# Recognition of a DUF1878 protein by an antibody Fv

A lysine projects from a helix of the target, a DUF1878 domain-containing protein, at the point where the heavy and light chains of a designed antibody Fv meet. The ranked variants below explore the surface around it. All structures and outcomes here are unverified predictions from a model, not measurements.

Target sequence: MQKELELLKYQITLLKQMVNIDEMPFNDFLIDHDISKEQHKWIIDVMKILNYRFSYVKDSTDDYYNSVTDQFLEDYQFTGIDFNQFFEIKLPTFKEFDAVISKNLPADMENLYILTVMKNQKMFKELCTHLIDDSKN

Starting design: VH: EVKLLESGGGLVQPGGSQKLSCAASGFTIYKQPMSWVRQAPGKGLEWIGEINSRSGKTNYTPSLKDKFIISRDNAKNTLYLQMSKVRSEDTALYYCARLKWSENQYWGQGTTLTVSS VL: DIVMTQAAFSNPVTLGTSASISCRSSKSLQELDVAGYLYWYLQKPGQSPQLLIYQLYFRASGVPDRFSSSGSGTDFTLRISRVEAEDVGVYYCAQRYGALYTFGGGTKLEIK

Co-folded model of the target and the binder:
Amino acid sequence: MQKELELLKYQITLLKQMVNIDEMPFNDFLIDHDISKEQHKWIIDVMKILNYRFSYVKDSTDDYYNSVTDQFLEDYQFTGIDFNQFFEIKLPTFKEFDAVISKNLPADMENLYILTVMKNQKMFKELCTHLIDDSKN
Amino acid sequence: EVKLLESGGGLVQPGGSQKLSCAASGFTIYKQPMSWVRQAPGKGLEWIGEINSRSGKTNYTPSLKDKFIISRDNAKNTLYLQMSKVRSEDTALYYCARLKWSENQYWGQGTTLTVSS
Amino acid sequence: DIVMTQAAFSNPVTLGTSASISCRSSKSLQELDVAGYLYWYLQKPGQSPQLLIYQLYFRASGVPDRFSSSGSGTDFTLRISRVEAEDVGVYYCAQRYGALYTFGGGTKLEIK
């Protein structure tokens, strides 16, 4: 068991040397910070809610958003977090992102870095740009 | 255990009407988005539309909008697909599906509608 | 609004080798910030569709790790390493855009 774990860690190191991590900075972040599948999904789902809000801040809410927020609640109601303000269709802020995403990530995570690596991997690019800019205010 | 069971298929004459049913068990249908998907013989999957969770509003593939009506009966935990003025191209296997954004998706076995000439 | 295009047949593959199945969207999913709503399904002969990949990134529970998904912009790929006889069927991509859910036309995996 211990020898097998050490072999796996070595093999992961070799695989990282074979890929272009400059093109995959978010994946590299997930590996380097030991982000689990559940934490990875959490990051993506938080960004999806914020991106929906960001994309529709100028438009009226449609009923599909209620389906999206219901599905988010089904997955994350176990956290005990009150998501009512998080679901309001207003322009997202960095402070809001930072407060919510931290609830299910390792302590002392620098959440601005998450936005940077996602942006550099072309994930939620406009939302990430907005939130990074908002973090400077 | 989640189960979806479609019924109400069979033979229909061109120009006729039909109503398909999907009985759901293991979950409450008004808390989930529910979709109808069809597949003509030898063809691919075609999403017909969906009824949104709590609001009950419906959305359809634009080319199919005036042909189908999706509804539900929350007391019976049953989804419906009403179709009118059927044509030969509506011959298909009709699936009821719960198409969530996550992996907890479910499909029924389908019910076959055949439109005879 | 979004059309998802797939070739009707894959290039035939020998068992144990890799296969790739392509899906192209009519609009850039990254420019629309909806790439994370891309799904892959397998429909085996005589069966209902089976979810393989959800939210572009994640394998569904029970799906072997030889299935993977990649892509950005308009071009998306499902990759199957070490193809097995049980992988025969039709593969569909699907995209959620707002209230609409759109399937690709399906790609039949062929074994030499």

Binder residues carry H: or L: for the heavy or light chain, and target residues, such as that lysine, Lys48, have no prefix. Numbering is sequential along each chain. Each round is compared with the baseline, the best design so far.

## CDR-H3 and CDR-L2 against the helices

Round 1 makes H:S102W, replacing a serine that only grazes Lys41 and Asp75. In this variant, the binder's predicted hold on the target is far weaker, and the serine stays. No reliable pose emerges, perhaps because there is too little room for an indole ring.

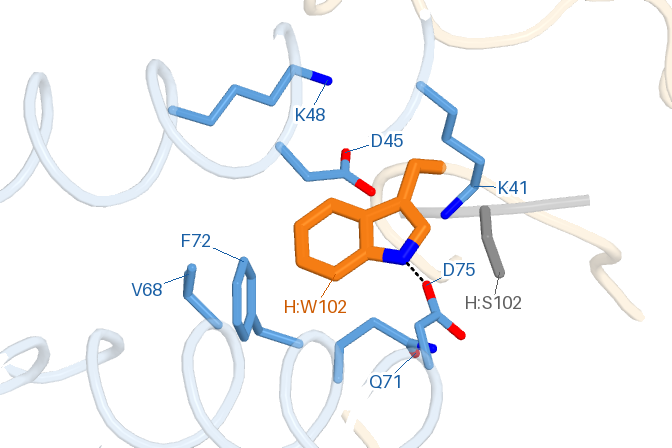
H:S102W is shown near Lys41 and Asp75, with the old side chain gray, the new one orange and target residues blue. The close-ups each come from a single predicted structure, whose polar contacts are dashed; only those that persist from model to model count as bonds in the text.

Round 2 makes H:K100Q/H:W101Y. H:Lys100 rests on Gln71 and forms a salt bridge with Glu74. H:Trp101 lies among Asp45, Lys48, Ile49, Val68, Gln71 and Phe72, hydrogen-bonding to Asp75 and, through its backbone, to Gln71. If this pair is tested, it should come out far behind the baseline, so it is dropped. The model cannot place the binder with confidence. The lost charge, the smaller ring or both may be responsible.

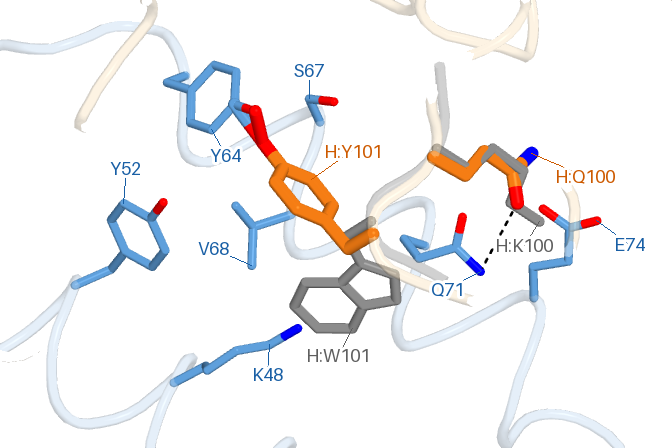
H:K100Q/H:W101Y is shown with Lys48, Val68, Gln71 and Glu74.

Round 3 makes L:F58Q, where the phenylalanine leans on His40 and Lys41. The predicted binding call is a large loss, and the ring is retained. The variant's pose is uncertain, but a flexible amide probably covers those side chains less well than a flat aromatic face.

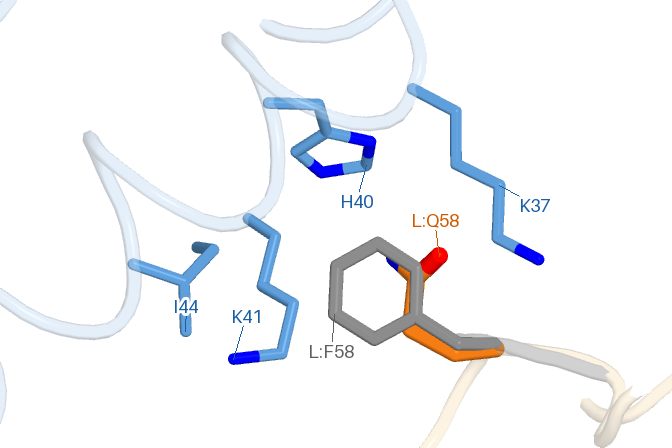
L:F58Q, laid onto the earlier design's pose, is shown with His40, Lys41 and Ile44.

Round 4 makes H:K100E, changing only the lysine that meets Gln71 and Glu74. With this replacement, the modelled complex seems far more loosely bound, and the baseline stands. No trustworthy pose is available, though repulsion from Glu74 is a plausible cause.

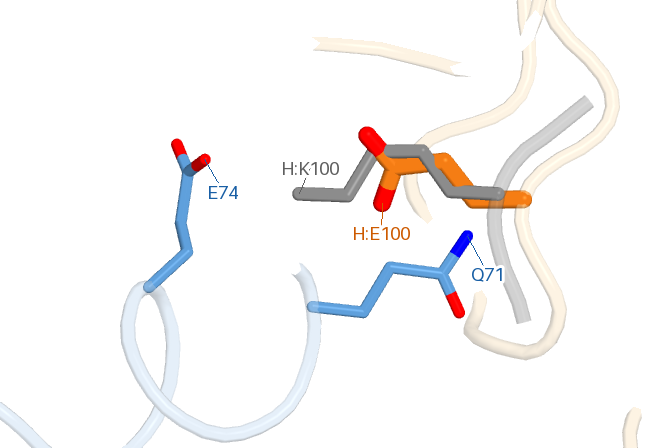
H:K100E is shown with Gln71 and Glu74.

Round 5 makes H:K100R at the same lysine. In this variant, the binder's predicted hold is stronger, and it becomes the baseline. Arginine keeps the lysine's contacts while adding a salt bridge to Asp75 and a hydrogen bond to the Gln71 backbone. This acidic patch apparently favors positive charge, especially a guanidinium group broad enough to span neighboring carboxylates.

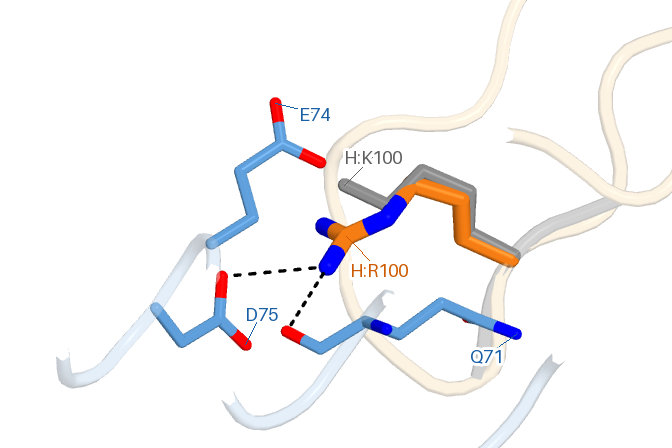
H:K100R is shown with Gln71, Glu74 and Asp75.

## Asp63 and the surroundings of Lys48

Round 6 makes H:K57Y in CDR-H2, where the lysine lies against Asp63 and pairs with its charge. If tested, it should come out level with the baseline, which is kept. Tyrosine still touches Asp63 without the salt bridge, suggesting that this ion pair contributes little.

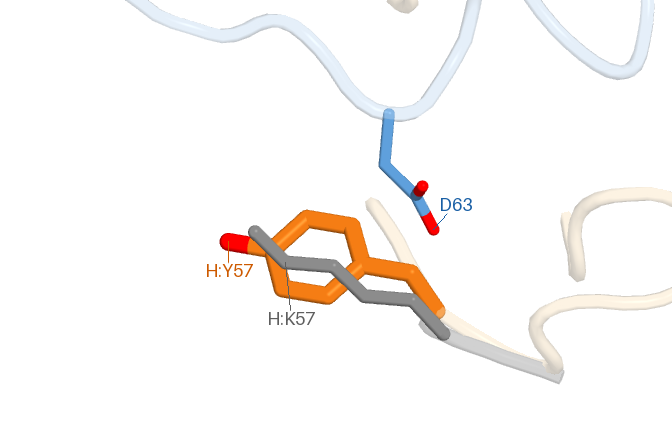
H:K57Y is shown with Asp63.

Round 7 makes L:G36N in CDR-L1, where the glycine backbone hydrogen-bonds to Lys48. The predicted binding call is a loss, so glycine remains. The backbone bond survives and L:Val34 gains contact with Tyr52, so the contacts do not explain the result. The loop may need glycine's small size or flexibility.

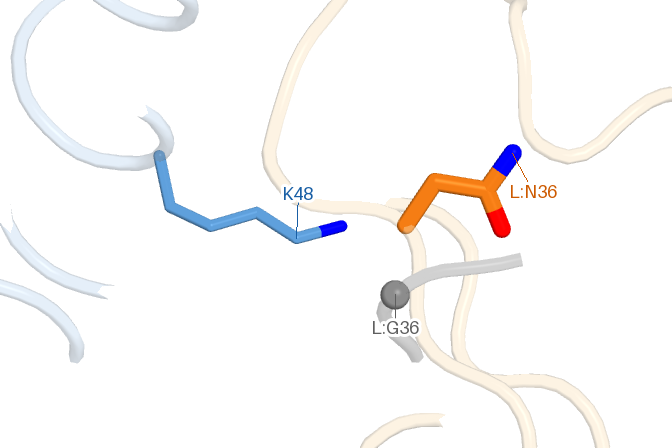
L:G36N is shown with Lys48, the old binder laid onto the new pose.

Round 8 makes L:Y37D/L:Q55D. The CDR-L1 tyrosine lies against Lys48, and the CDR-L2 glutamine hydrogen-bonds to Asp45. With this pair, the modelled complex seems more tightly bound, and both replacements are carried forward. Each aspartate forms a salt bridge with Lys48, although L:Asp55 also sits near the like-charged Asp45. Attraction to the lysine probably outweighs that repulsion, but this round cannot divide the credit.

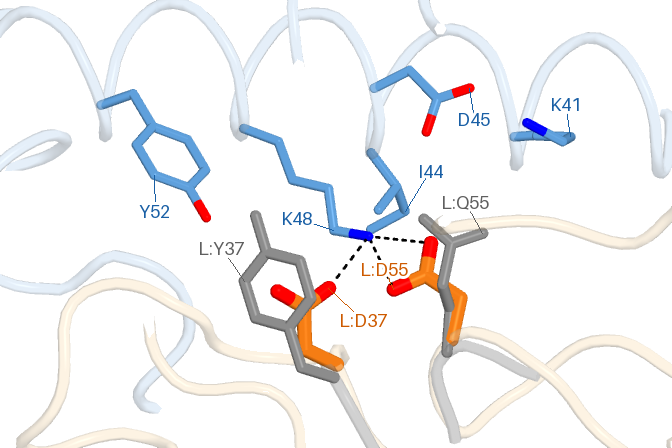
L:Y37D/L:Q55D is shown with Asp45, Lys48 and Tyr52.

Round 9 makes H:W101I/L:D33L. The tryptophan sits among Asp45, Lys48, Val68, Gln71 and Phe72 and bonds to Asp75, while the CDR-L1 aspartate now only brushes Asn51. In this variant, the binder's predicted hold is weaker, and neither replacement is kept. Isoleucine retains only the Val68 and Gln71 contacts, and the leucine backbone hydrogen-bonds to Asn51. An underfilled pocket would also fit round 2, though neither round changes the tryptophan alone.

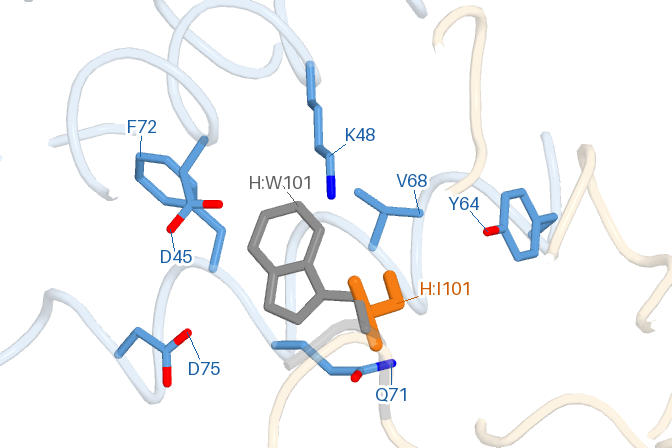
H:W101I is shown with Asp45, Lys48, Val68, Gln71, Phe72 and Asp75.

## The Asp62 loop and the adjoining helix

Round 10 makes L:D55Q/L:G98R. The aspartate pairs with Lys48 beside Asp45, and the CDR-L3 glycine scarcely reaches Tyr52, Asp62 and Tyr64. If this pair is tested, it should come out level with the baseline, so it is set aside. Glutamine trades the Lys48 salt bridge for a hydrogen bond to Asp45, and arginine rests against Asp62. Elsewhere, H:Asn52 and H:Ser53 lose their bonds to Ser67. Gains and losses may cancel.

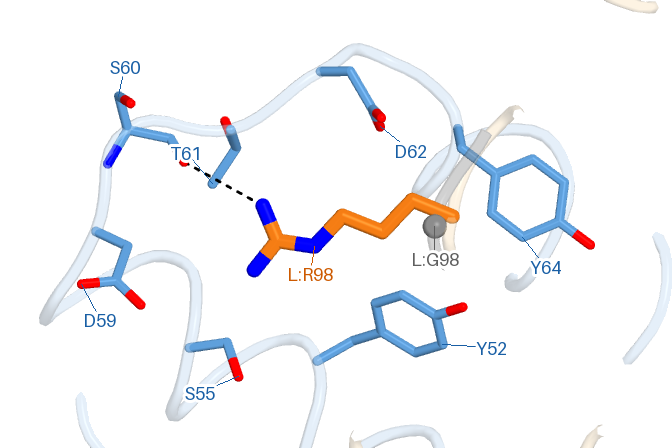
L:G98R is shown with Tyr52, Asp62 and Tyr64.

Round 11 makes L:G98R alone, at that same lightly engaged glycine. The predicted binding call is a gain, giving a new baseline. Arginine forms a salt bridge with Asp62, lies against Tyr56, and hydrogen-bonds to Ser55 and the backbones of Ser55 and Asp59. H:Trp101 also regains Ile49, and L:Ala99 meets Tyr64. A long cation seems to reach an acidic loop that glycine cannot. Because round 10 differs only at L:55, the comparison also favors aspartate there over glutamine.

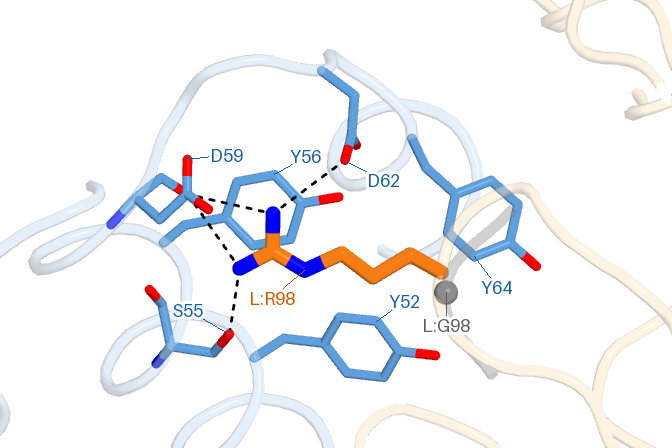
L:G98R is shown with Ser55, Tyr56, Asp59 and Asp62.

Round 12 makes H:K31G/H:N52E. The CDR-H1 lysine skims Asp70, while the CDR-H2 asparagine hydrogen-bonds to Asn66, Ser67 and the Asp63 backbone. With this pair, the modelled complex seems just as tightly bound, and the baseline stands. Glycine stays marginal, glutamate bonds to Ser67 and the Asn66 backbone, and H:Lys57 regains a salt bridge to Asp63. Meanwhile H:Ser55 loses its bond to Asp63, H:Ser102 its bond to Asp75, and H:Trp101 its contact with Ile49. The network appears to rearrange without net benefit.

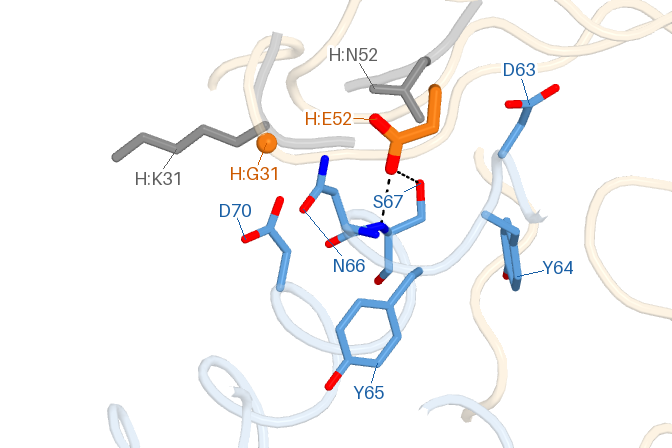
H:K31G/H:N52E is shown with Asp63, Asn66, Ser67 and Asp70.

## Around Lys41, Met123 and Ser67

Round 13 makes L:Y54F at a framework tyrosine lying against Lys41. In this variant, the binder's predicted hold is essentially unchanged, and tyrosine stays. Phenylalanine keeps the contact, suggesting that the hydroxyl is dispensable. H:Arg54 loses touch with Asn66, and L:Arg98 its bond to the Ser55 backbone, at no evident cost.

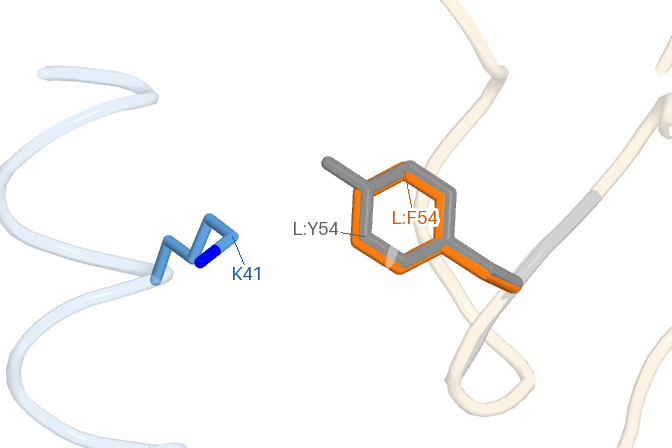
L:Y54F is shown with Lys41.

Round 14 makes L:Y57I in CDR-L2, where the tyrosine rests on Met123. If tested, it should come out level with the baseline, so it is not adopted. Isoleucine leaves Met123 and only grazes His40, which suggests that the original contact matters little.

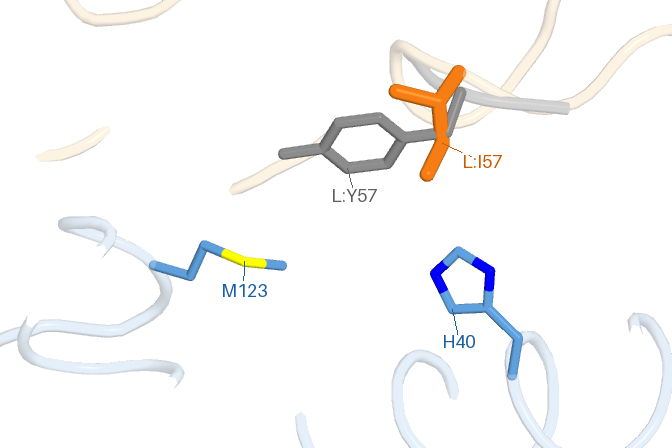
L:Y57I is shown with His40 and Met123.

Round 15 makes H:P33S/L:G36D. The CDR-H1 proline sits against Ser67 and Gln71, while the glycine now has no consistent target contact. The predicted binding call is a loss, and both replacements are dropped. Serine hydrogen-bonds to Ser67, and aspartate brushes Ile44, Lys48, Met123 and Phe124. H:Asn52 and H:Ser53 lose bonds to Ser67, and H:Trp101 its bond to Asp75. Replacing either proline or glycine could alter a loop's shape, so the cause remains unassigned.

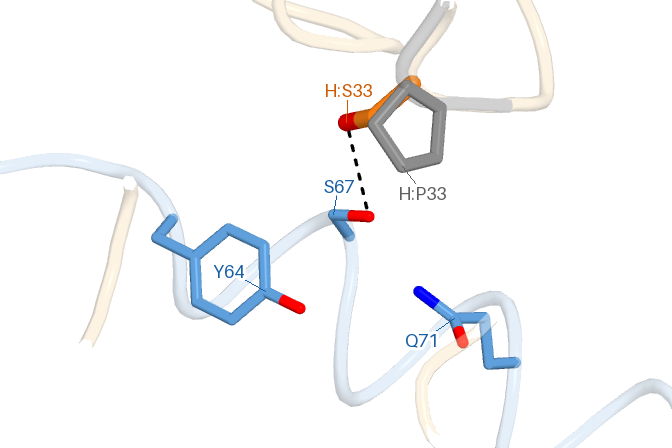
H:P33S is shown with Tyr64, Ser67 and Gln71.

## The interface as a whole

The best design is that of round 11, carrying H:K100R/L:Y37D/L:Q55D/L:G98R. It is predicted to bind far better than the start, and its interface is modelled with confidence.

Final design: VH: EVKLLESGGGLVQPGGSQKLSCAASGFTIYKQPMSWVRQAPGKGLEWIGEINSRSGKTNYTPSLKDKFIISRDNAKNTLYLQMSKVRSEDTALYYCARLRWSENQYWGQGTTLTVSS VL: DIVMTQAAFSNPVTLGTSASISCRSSKSLQELDVAGDLYWYLQKPGQSPQLLIYDLYFRASGVPDRFSSSGSGTDFTLRISRVEAEDVGVYYCAQRYRALYTFGGGTKLEIK

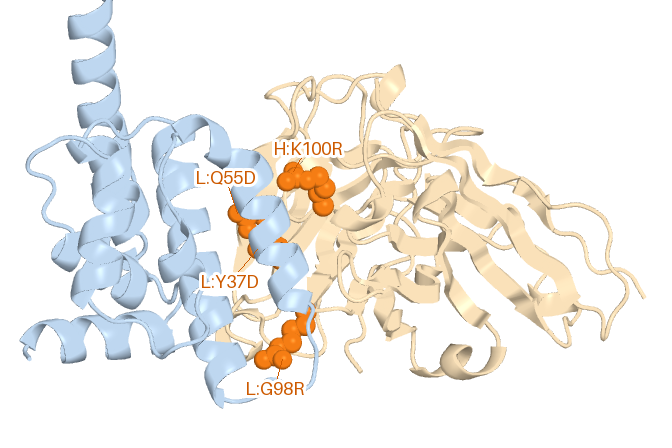
The final complex is shown with the target pale blue, the binder pale orange and the side chains that differ from the start as orange spheres.

The predictions favor charges matched patch by patch: arginine at H:100 for Glu74 and Asp75, arginine at L:98 for the Asp62 loop, and aspartates at L:37 and L:55 around Lys48. They also favor keeping phenylalanine at L:58 against His40, Lys41 and Ile44 and, on the evidence of paired replacements, tryptophan at H:101 between the helices. Positions H:57, L:54 and L:57 appear more tolerant.

The changes to avoid are an acid at H:100, a bulky ring at H:102 and a polar amide in place of the ring at L:58. Glycine at L:36 and, less certainly, proline at H:33 are best left in place.